Side-chain swaps in a minibinder against dihydroneopterin aldolase

The target was 7,8-dihydroneopterin aldolase from Schleiferiaceae.

Target sequence: MRFKIKLENIRIYGFNGCIEEESKIGTEYIVNIEITTVNTSYKIDELTETVDYCQVYAIIEEESRNRYNLIETLAHKIFHRIKSIPNIEGCIVEIKKLNPPINGDVESVTVIFAT

Starting binder: GRAEIRARLRRARDLRRSFRYRLRRVRELIREEGEDPARLFLFLARTFLRILRNLRARIKAEGADGDDLDEVEDLIAEVEAGIEEVEEAAAEAN

Folding the sequences together gives this model.
Amino acid sequence: MRFKIKLENIRIYGFNGCIEEESKIGTEYIVNIEITTVNTSYKIDELTETVDYCQVYAIIEEESRNRYNLIETLAHKIFHRIKSIPNIEGCIVEIKKLNPPINGDVESVTVIFAT
Amino acid sequence: GRAEIRARLRRARDLRRSFRYRLRRVRELIREEGEDPARLFLFLARTFLRILRNLRARIKAEGADGDDLDEVEDLIAEVEAGIEEVEEAAAEAN
């Protein structure tokens, strides 16, 4: 039996980007996570039988404190840490960099990492 | 139309949130580290100011609600004040 778990619109503040000043000023990011899990034991009333979404959030929060030149690298790091959690069959990591340093009305640049 | 203006106002409010976060960060960097991060902040703030001025022109052209115009004028004033503050602080730091 397959379940999907979504963590939606996680707001973090990060310092990623190739522009030197980005490492000092930063910007907002919105992270969306979708996890596909397999539950072969139908014991849905136990936390050990599902994915702990608090652990997923902690991974994102911890990685948000790291600085990467590419948001693709941030997405890749988050993806692999989540995939290391037991009972995960699939994972989609979406990272929206808000108000990117583009001279135009661009709301965000979005990277999506999935298998 | 009116629905489009309201959507653009919601967008502008989100940009205001980002603007306020960055202004707070720039204040900290100038005071604590003696660094001048003003270049990126001013680039982003001036881009936001241009977006707001285009929205104001659109509201005026459509003969729109005075409350919408008042809100955009308040946003413009806030961004202009933040730009001036950072320009002044950067000049003093050099």
């Amino acid at each position: 039996m397959r379940f999907k778990i979504k963590l939606e619109n996680i707001r973090i503040y990060g310092f990623n980007g190739c522009i030197e000043e980005e490492s000092k000023i930063g910007t907002e990011y919105i992270v969306n996570i979708e996890i596909t899990t397999v539950n072969t034991s139908y014991k849905i009333d136990e936390l050990t039988e599902t994915v702990d979404y608090c652990q997923v959030y902690a991974i994102i929060e911890e990685e948000s404190r790291n600085r990467y030149n590419l948001i693709e690298t941030l997405a890749h790091k988050i993806f692999h840490r989540i995939k290391s959690i037991p009972n995960i069959e699939g994972c989609i990591v979406e990272i929206k960099k808000l108000n990117p340093p583009i001279n135009g009305d661009v709301e965000s640049v979005t990277v999506i990492f999935a298998t | 139309g009116r629905a489009e203006i309201r959507a653009r106002l919601r967008r502008a409010r989100d940009l205001r949130r980002s603007f306020r976060y960055r202004l707070r960060r720039v204040r900290e960097l100038i005071r604590e580290e003696g660094e001048d991060p003003a270049r990126l902040f001013l680039f982003l703030a001036r881009t936001f100011l241009r977006i707001l001025r285009n929205l104001r022109a659109r509201i005026k052209a459509e003969g729109a609600d005075g409350d919408d115009l008042d809100e955009v004028e308040d946003l413009i004033a806030e961004v202009e004040a933040g730009i001036e503050e950072v320009e002044e602080a950067a000049a003093e730091a050099n």

All structures here were computed, and so was every verdict on whether a change strengthened, weakened or preserved binding.

The first candidate was P37F/I51F, both in the binder's first helix. P37 had only grazed the target's I25, while I51 rested against the target's D105. With the pair installed, the binder was predicted to be inferior to the starting design, which stayed on as the working design. No reliable complex emerged. The aromatic rings may have been too bulky, but either swap could have been responsible.

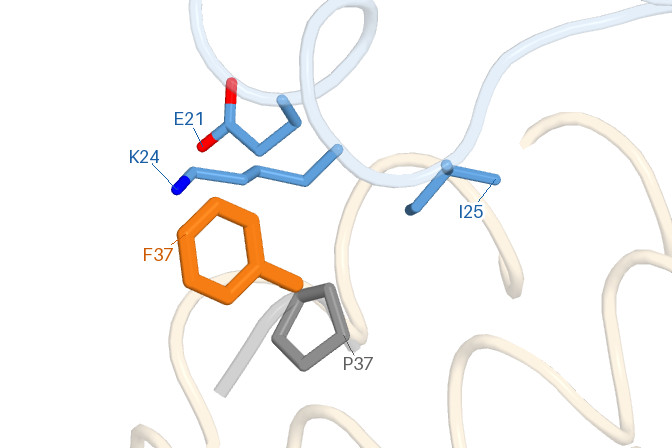
P37F near target E21, K24 and I25, with the old side chain in gray, the new one in orange and target residues in blue. Only one of the repeated predictions is pictured each time, with dashes for its possible hydrogen bonds; the text goes by what most predictions agree on, which may be fewer bonds.

P37V changed that same lightly engaged proline on its own. The sequence containing it was predicted to bind far more tightly and became the working design. V37 nestled against K24 and I25 in the target's helix. The binder's D36 now lay against target E21, despite their like charges, and its T47 gained a hydrogen bond to target N99, while its R22 lost one to the backbone of target G26. A compact, branched hydrophobe probably suited the surface formed by I25 and the aliphatic stem of K24.

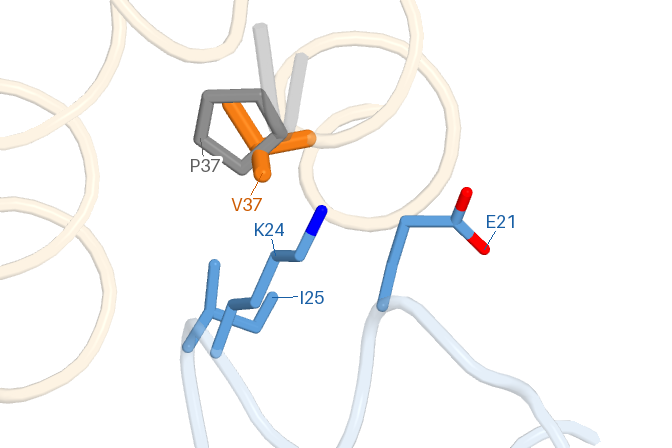
P37V with target E21, K24 and I25.

Y21F removed the hydroxyl from a binder tyrosine that lay against the target's strand residues Y13 and E28. On the prediction, I'd call it a heavy loss for binding, and it was dropped. F21 kept both partners, but the binder's L15 came away from target L98 and E107, and its S18 lost a hydrogen bond to target T27. The position may prefer a side chain with a polar end, although the local contacts did not explain so large a penalty.

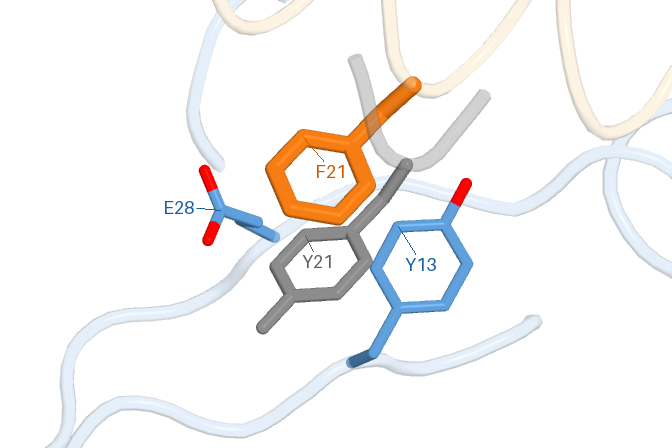
Y21F with target Y13 and E28.

E33S shortened a binder glutamate that leaned on the target's K24 and formed a salt bridge with it. This variant was computed to bind more strongly than the working design and replaced it. S33 hardly reached K24, and no new contact accounted for the gain. Exposed salt bridges often contribute little, since both charges are already well solvated, and this one appeared dispensable.

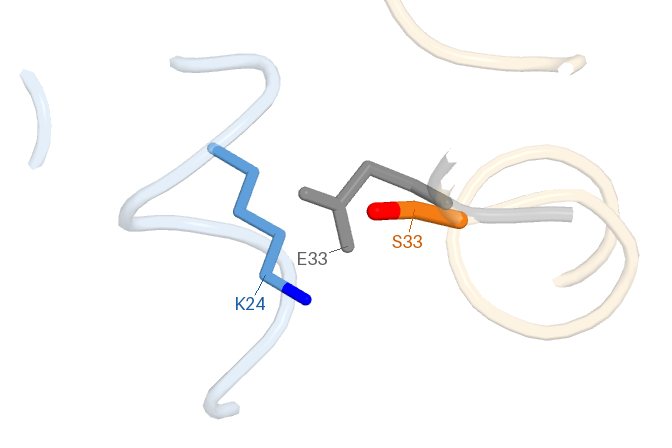
E33S with target K24.

R22N replaced a binder arginine that lay along the target's G26 and N99 and hydrogen-bonded to T27 and N99. Its computed effect on binding was strongly unfavorable, and the arginine stayed. The variant could not be placed on the target with confidence. Asparagine can make hydrogen bonds, but it probably lacked the reach to link two separate stretches of the target chain.

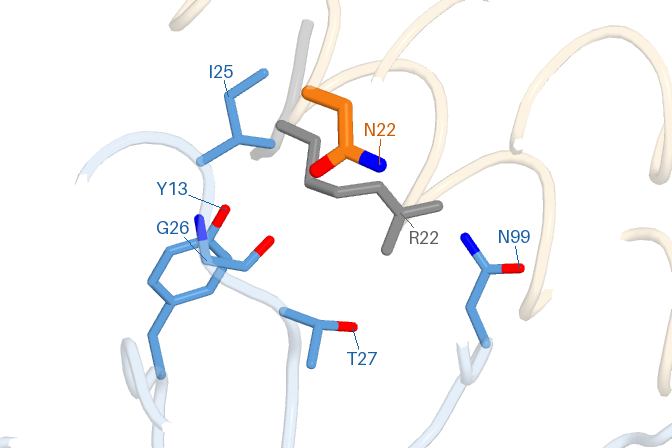
R22N with target Y13, I25, G26, T27 and N99.

A91K fell in the binder's second helix, where the alanine had no lasting contact with the target. Predicted binding was essentially unchanged, and the swap was not kept. The lysine found no partner either. Binder R25 picked up a contact with target F15, to no evident benefit, and position 91 seemed too remote to matter.

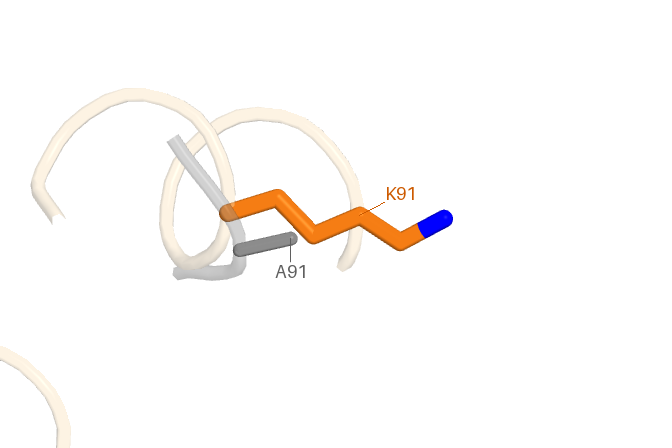
A91K, with no target residue near enough to be drawn.

Next came S18G/Y21R. The binder's S18 had hydrogen-bonded to target T27 and the backbone of E28, and its Y21 sat against target Y13. With both swaps installed, the binder was predicted to be superior, and it became the working design. G18 gave up the hydrogen bonds and only brushed Y13 and E28, while R21 preserved the contact with Y13. Binder R25 settled onto target F15, and binder R22 lost its packing against N99 but kept the hydrogen bond. Glycine may have let the helix approach the target's strands more comfortably, and arginine can lie along an aromatic ring while offering the polar end that phenylalanine lacked. Neither swap was tested alone, so the credit belonged to the pair.

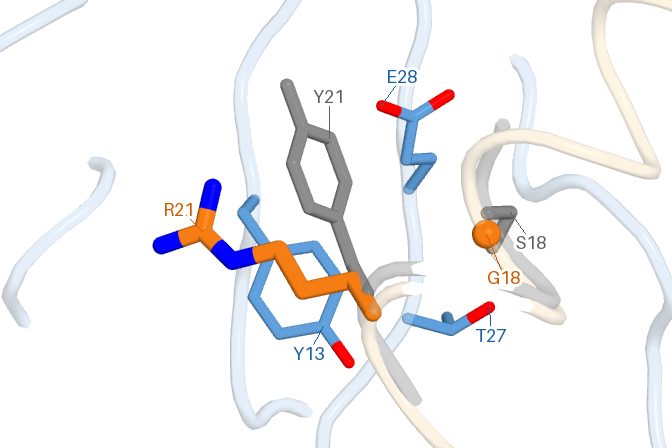
S18G/Y21R with target Y13, T27 and E28.

In V37A/F41Y, the binder's valine had been seated against target E21, K24 and I25, whereas its F41 just skimmed I25. The sequence containing these swaps was predicted to bind much more loosely and was set aside. A37 retained only glancing contact with E21 and I25, and Y41 was as marginal as its predecessor. Binder L15 also lost target E107, and binder L44 no longer packed against N99. An underfilled site at 37 would agree with the earlier gain from valine, though the tyrosine could have contributed.

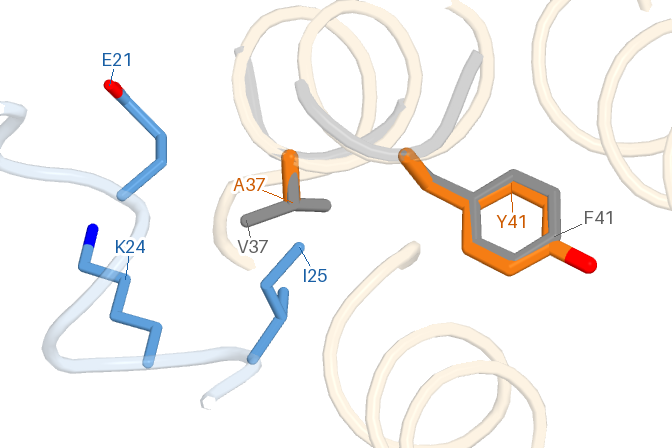
V37A/F41Y with target E21, K24 and I25.

N54L put a hydrophobe in place of the binder asparagine that hydrogen-bonded to D105 in the target's loop. I'd call it a predicted loss for binding, and N54 was retained. Leucine still touched D105 but could not donate a hydrogen bond, and binder V37 slipped off target E21. Covering a carboxylate with a nonpolar group, without replacing its polar partner, was the likely cost.

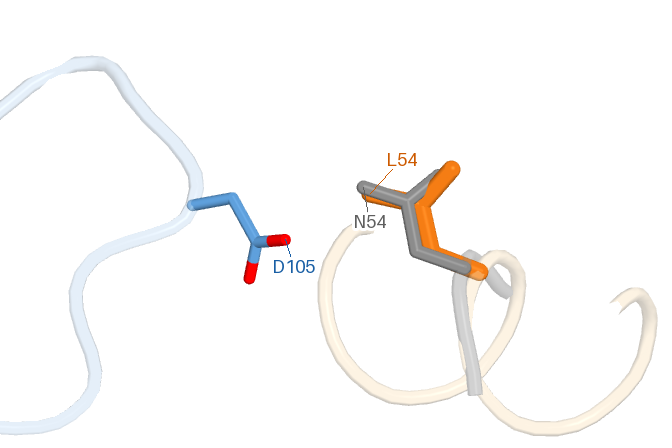
N54L with target D105.

R22E/N54S altered two of the binder's hydrogen-bonding residues together. R22 had lain over target I25 and G26 while bonding to T27 and N99, and N54 had bonded to D105. The variant was modelled as binding far less strongly than the working design and was discarded. It gave no trustworthy pose. Glutamate cannot stand in for arginine as a donor and would bring negative charge near target E28, while serine may have fallen short of D105. The result agreed with R22N, but the two swaps could not be separated.

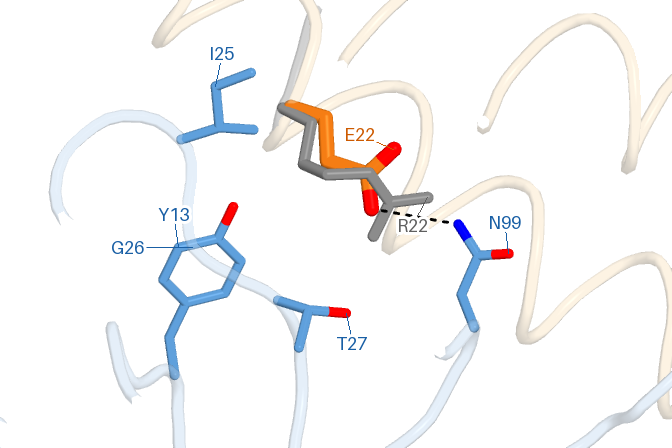
R22E with target Y13, I25, G26, T27 and N99.

T47Q/R50T addressed the same target loop. The binder's T47 had hydrogen-bonded to N99, and its R50 had bonded to N103 while lying across G104 and D105. The computed effect on binding was neutral, so the working design stood. Q47 kept N99 and added hydrogen bonds to the backbone of G104 and V106, T50 lost steady contact altogether, and binder N54 gained packing against D105. The longer glutamine may have made up for what the arginine had supplied.

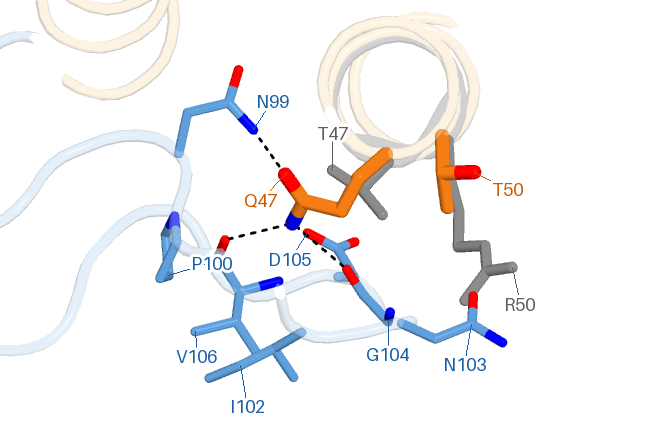
T47Q/R50T with target N99, N103, G104, D105 and V106.

D14F/I51K changed a binder aspartate that formed a salt bridge with the target's R11, along with the isoleucine resting on target D105 and E107. Predicted binding was greatly weakened relative to the working design, and neither swap was kept. F14 spread over target R11, E28, I30 and L98, and K51 hydrogen-bonded to the backbone of L98 and E107. However, the binder's own R11 lost its salt bridge to E107, and its L15 left target N99. The new contacts apparently came with a shifted, poorer fit, which could not be pinned on one swap.

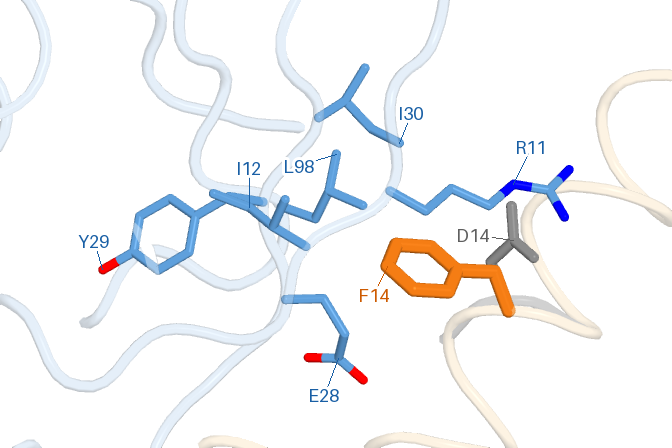
D14F, with the old binder laid onto the new pose, near target R11, E28, I30 and L98.

D14K, on its own, reversed the charge of the binder residue paired with target R11. With it installed, the binder was predicted to be far inferior, and the aspartate stayed. K14 formed a salt bridge with target E107 instead, and the binder's R11 gained one with D105, but binder L15 lost its hold on L98, N99 and E107. Both replacements at 14 disturbed L15, suggesting that the aspartate's pairing helped keep this part of the helix in register.

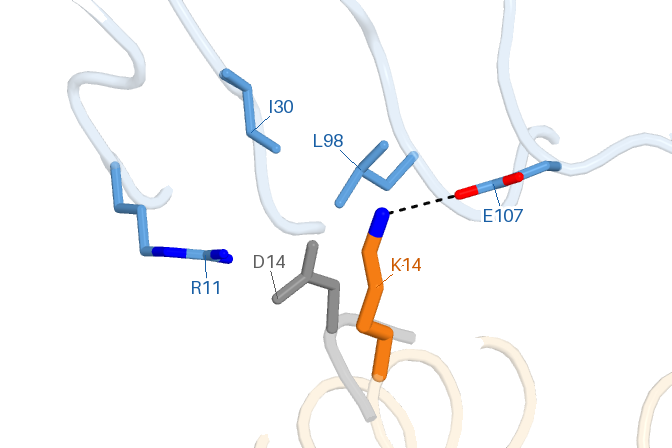
D14K with target R11, I30, L98 and E107.

G18K introduced a long side chain where the binder's glycine had made only faint contact with target Y13 and E28. The sequence containing it was predicted to bind far more loosely and was not pursued. No convincing complex formed, even with E28 nearby as a possible charge partner. Since serine and glycine had both been accommodated, lack of room was the likeliest explanation.

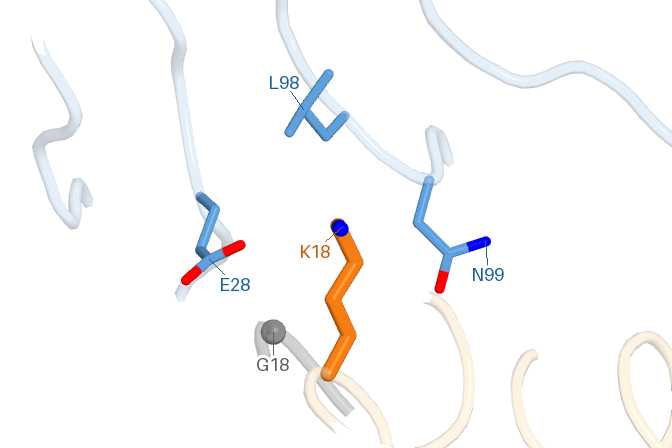
G18K with target E28, L98 and N99.

R17D replaced a binder arginine that lay against target E28 and R11, close to the latter's positive charge. Going by the prediction, I'd call it a severe loss for binding, and R17 remained. The model found no dependable binding mode. Although the swap removed a like-charge pairing, it probably sacrificed the long side chain's packing and set an acid beside E28. Aspartate is also a poorer helix former.

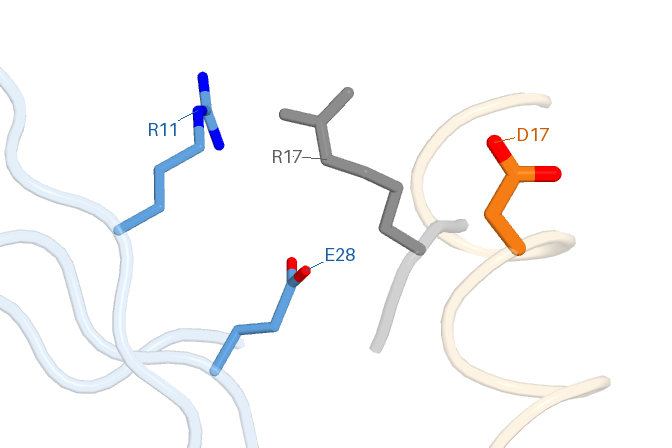
R17D with target R11 and E28.

L15M exchanged the binder leucine that nestled among target L98, N99 and E107 for an unbranched hydrophobe. The variant was computed to bind much less strongly than the working design and was rejected. M15 scarcely touched N99, binder R22 lost its hydrogen bond to that residue, and binder V37 parted from target E21. New salt bridges, from binder R11 to target D105 and binder R21 to target E28, did not compensate. Leucine's branched shape seemed to matter beyond its hydrophobicity.

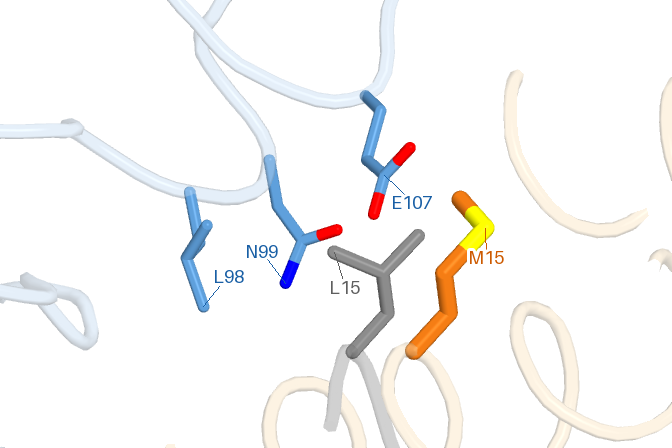
L15M with target L98, N99 and E107.

The best design overall carried S18G/Y21R/E33S/P37V. It was predicted to bind far better than the starting binder, with a confidently modelled interface.

Final binder: GRAEIRARLRRARDLRRGFRRRLRRVRELIRESGEDVARLFLFLARTFLRILRNLRARIKAEGADGDDLDEVEDLIAEVEAGIEEVEEAAAEAN

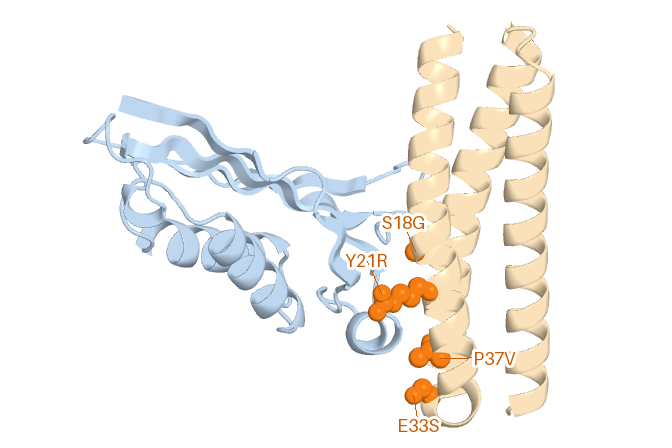
The whole final complex, with the target in pale blue, the binder in pale orange and side chains that differ from the start as orange spheres.

For this target, the predictions favored an interface carried by the binder's first helix. They favored branched hydrophobes in two places: leucine at 15 against target L98, N99 and E107, and valine at 37 against the target's E21, K24 and I25. Binder L40, F43 and L44 supplied further packing on the target's helix and the loop around P101, though they were never varied. The preferred polar residues on the binder were aspartate at 14 facing target R11, arginine at 17 beside target E28, arginine at 22 reaching target T27 and N99, and asparagine at 54 for target D105. Glycine at 18 with arginine at 21 worked well as a pair, serine beat glutamate at 33, and 47 and 50 tolerated a joint change.

The predictions argued against bulk at 18, phenylalanine at 21, methionine at 15, leucine at 54, shortening R22, and charge reversals at 14 or 17. Replacing I51 fared badly too, though only ever alongside another swap. Above all, they favored keeping L15, R22 and V37 seated over collecting extra salt bridges.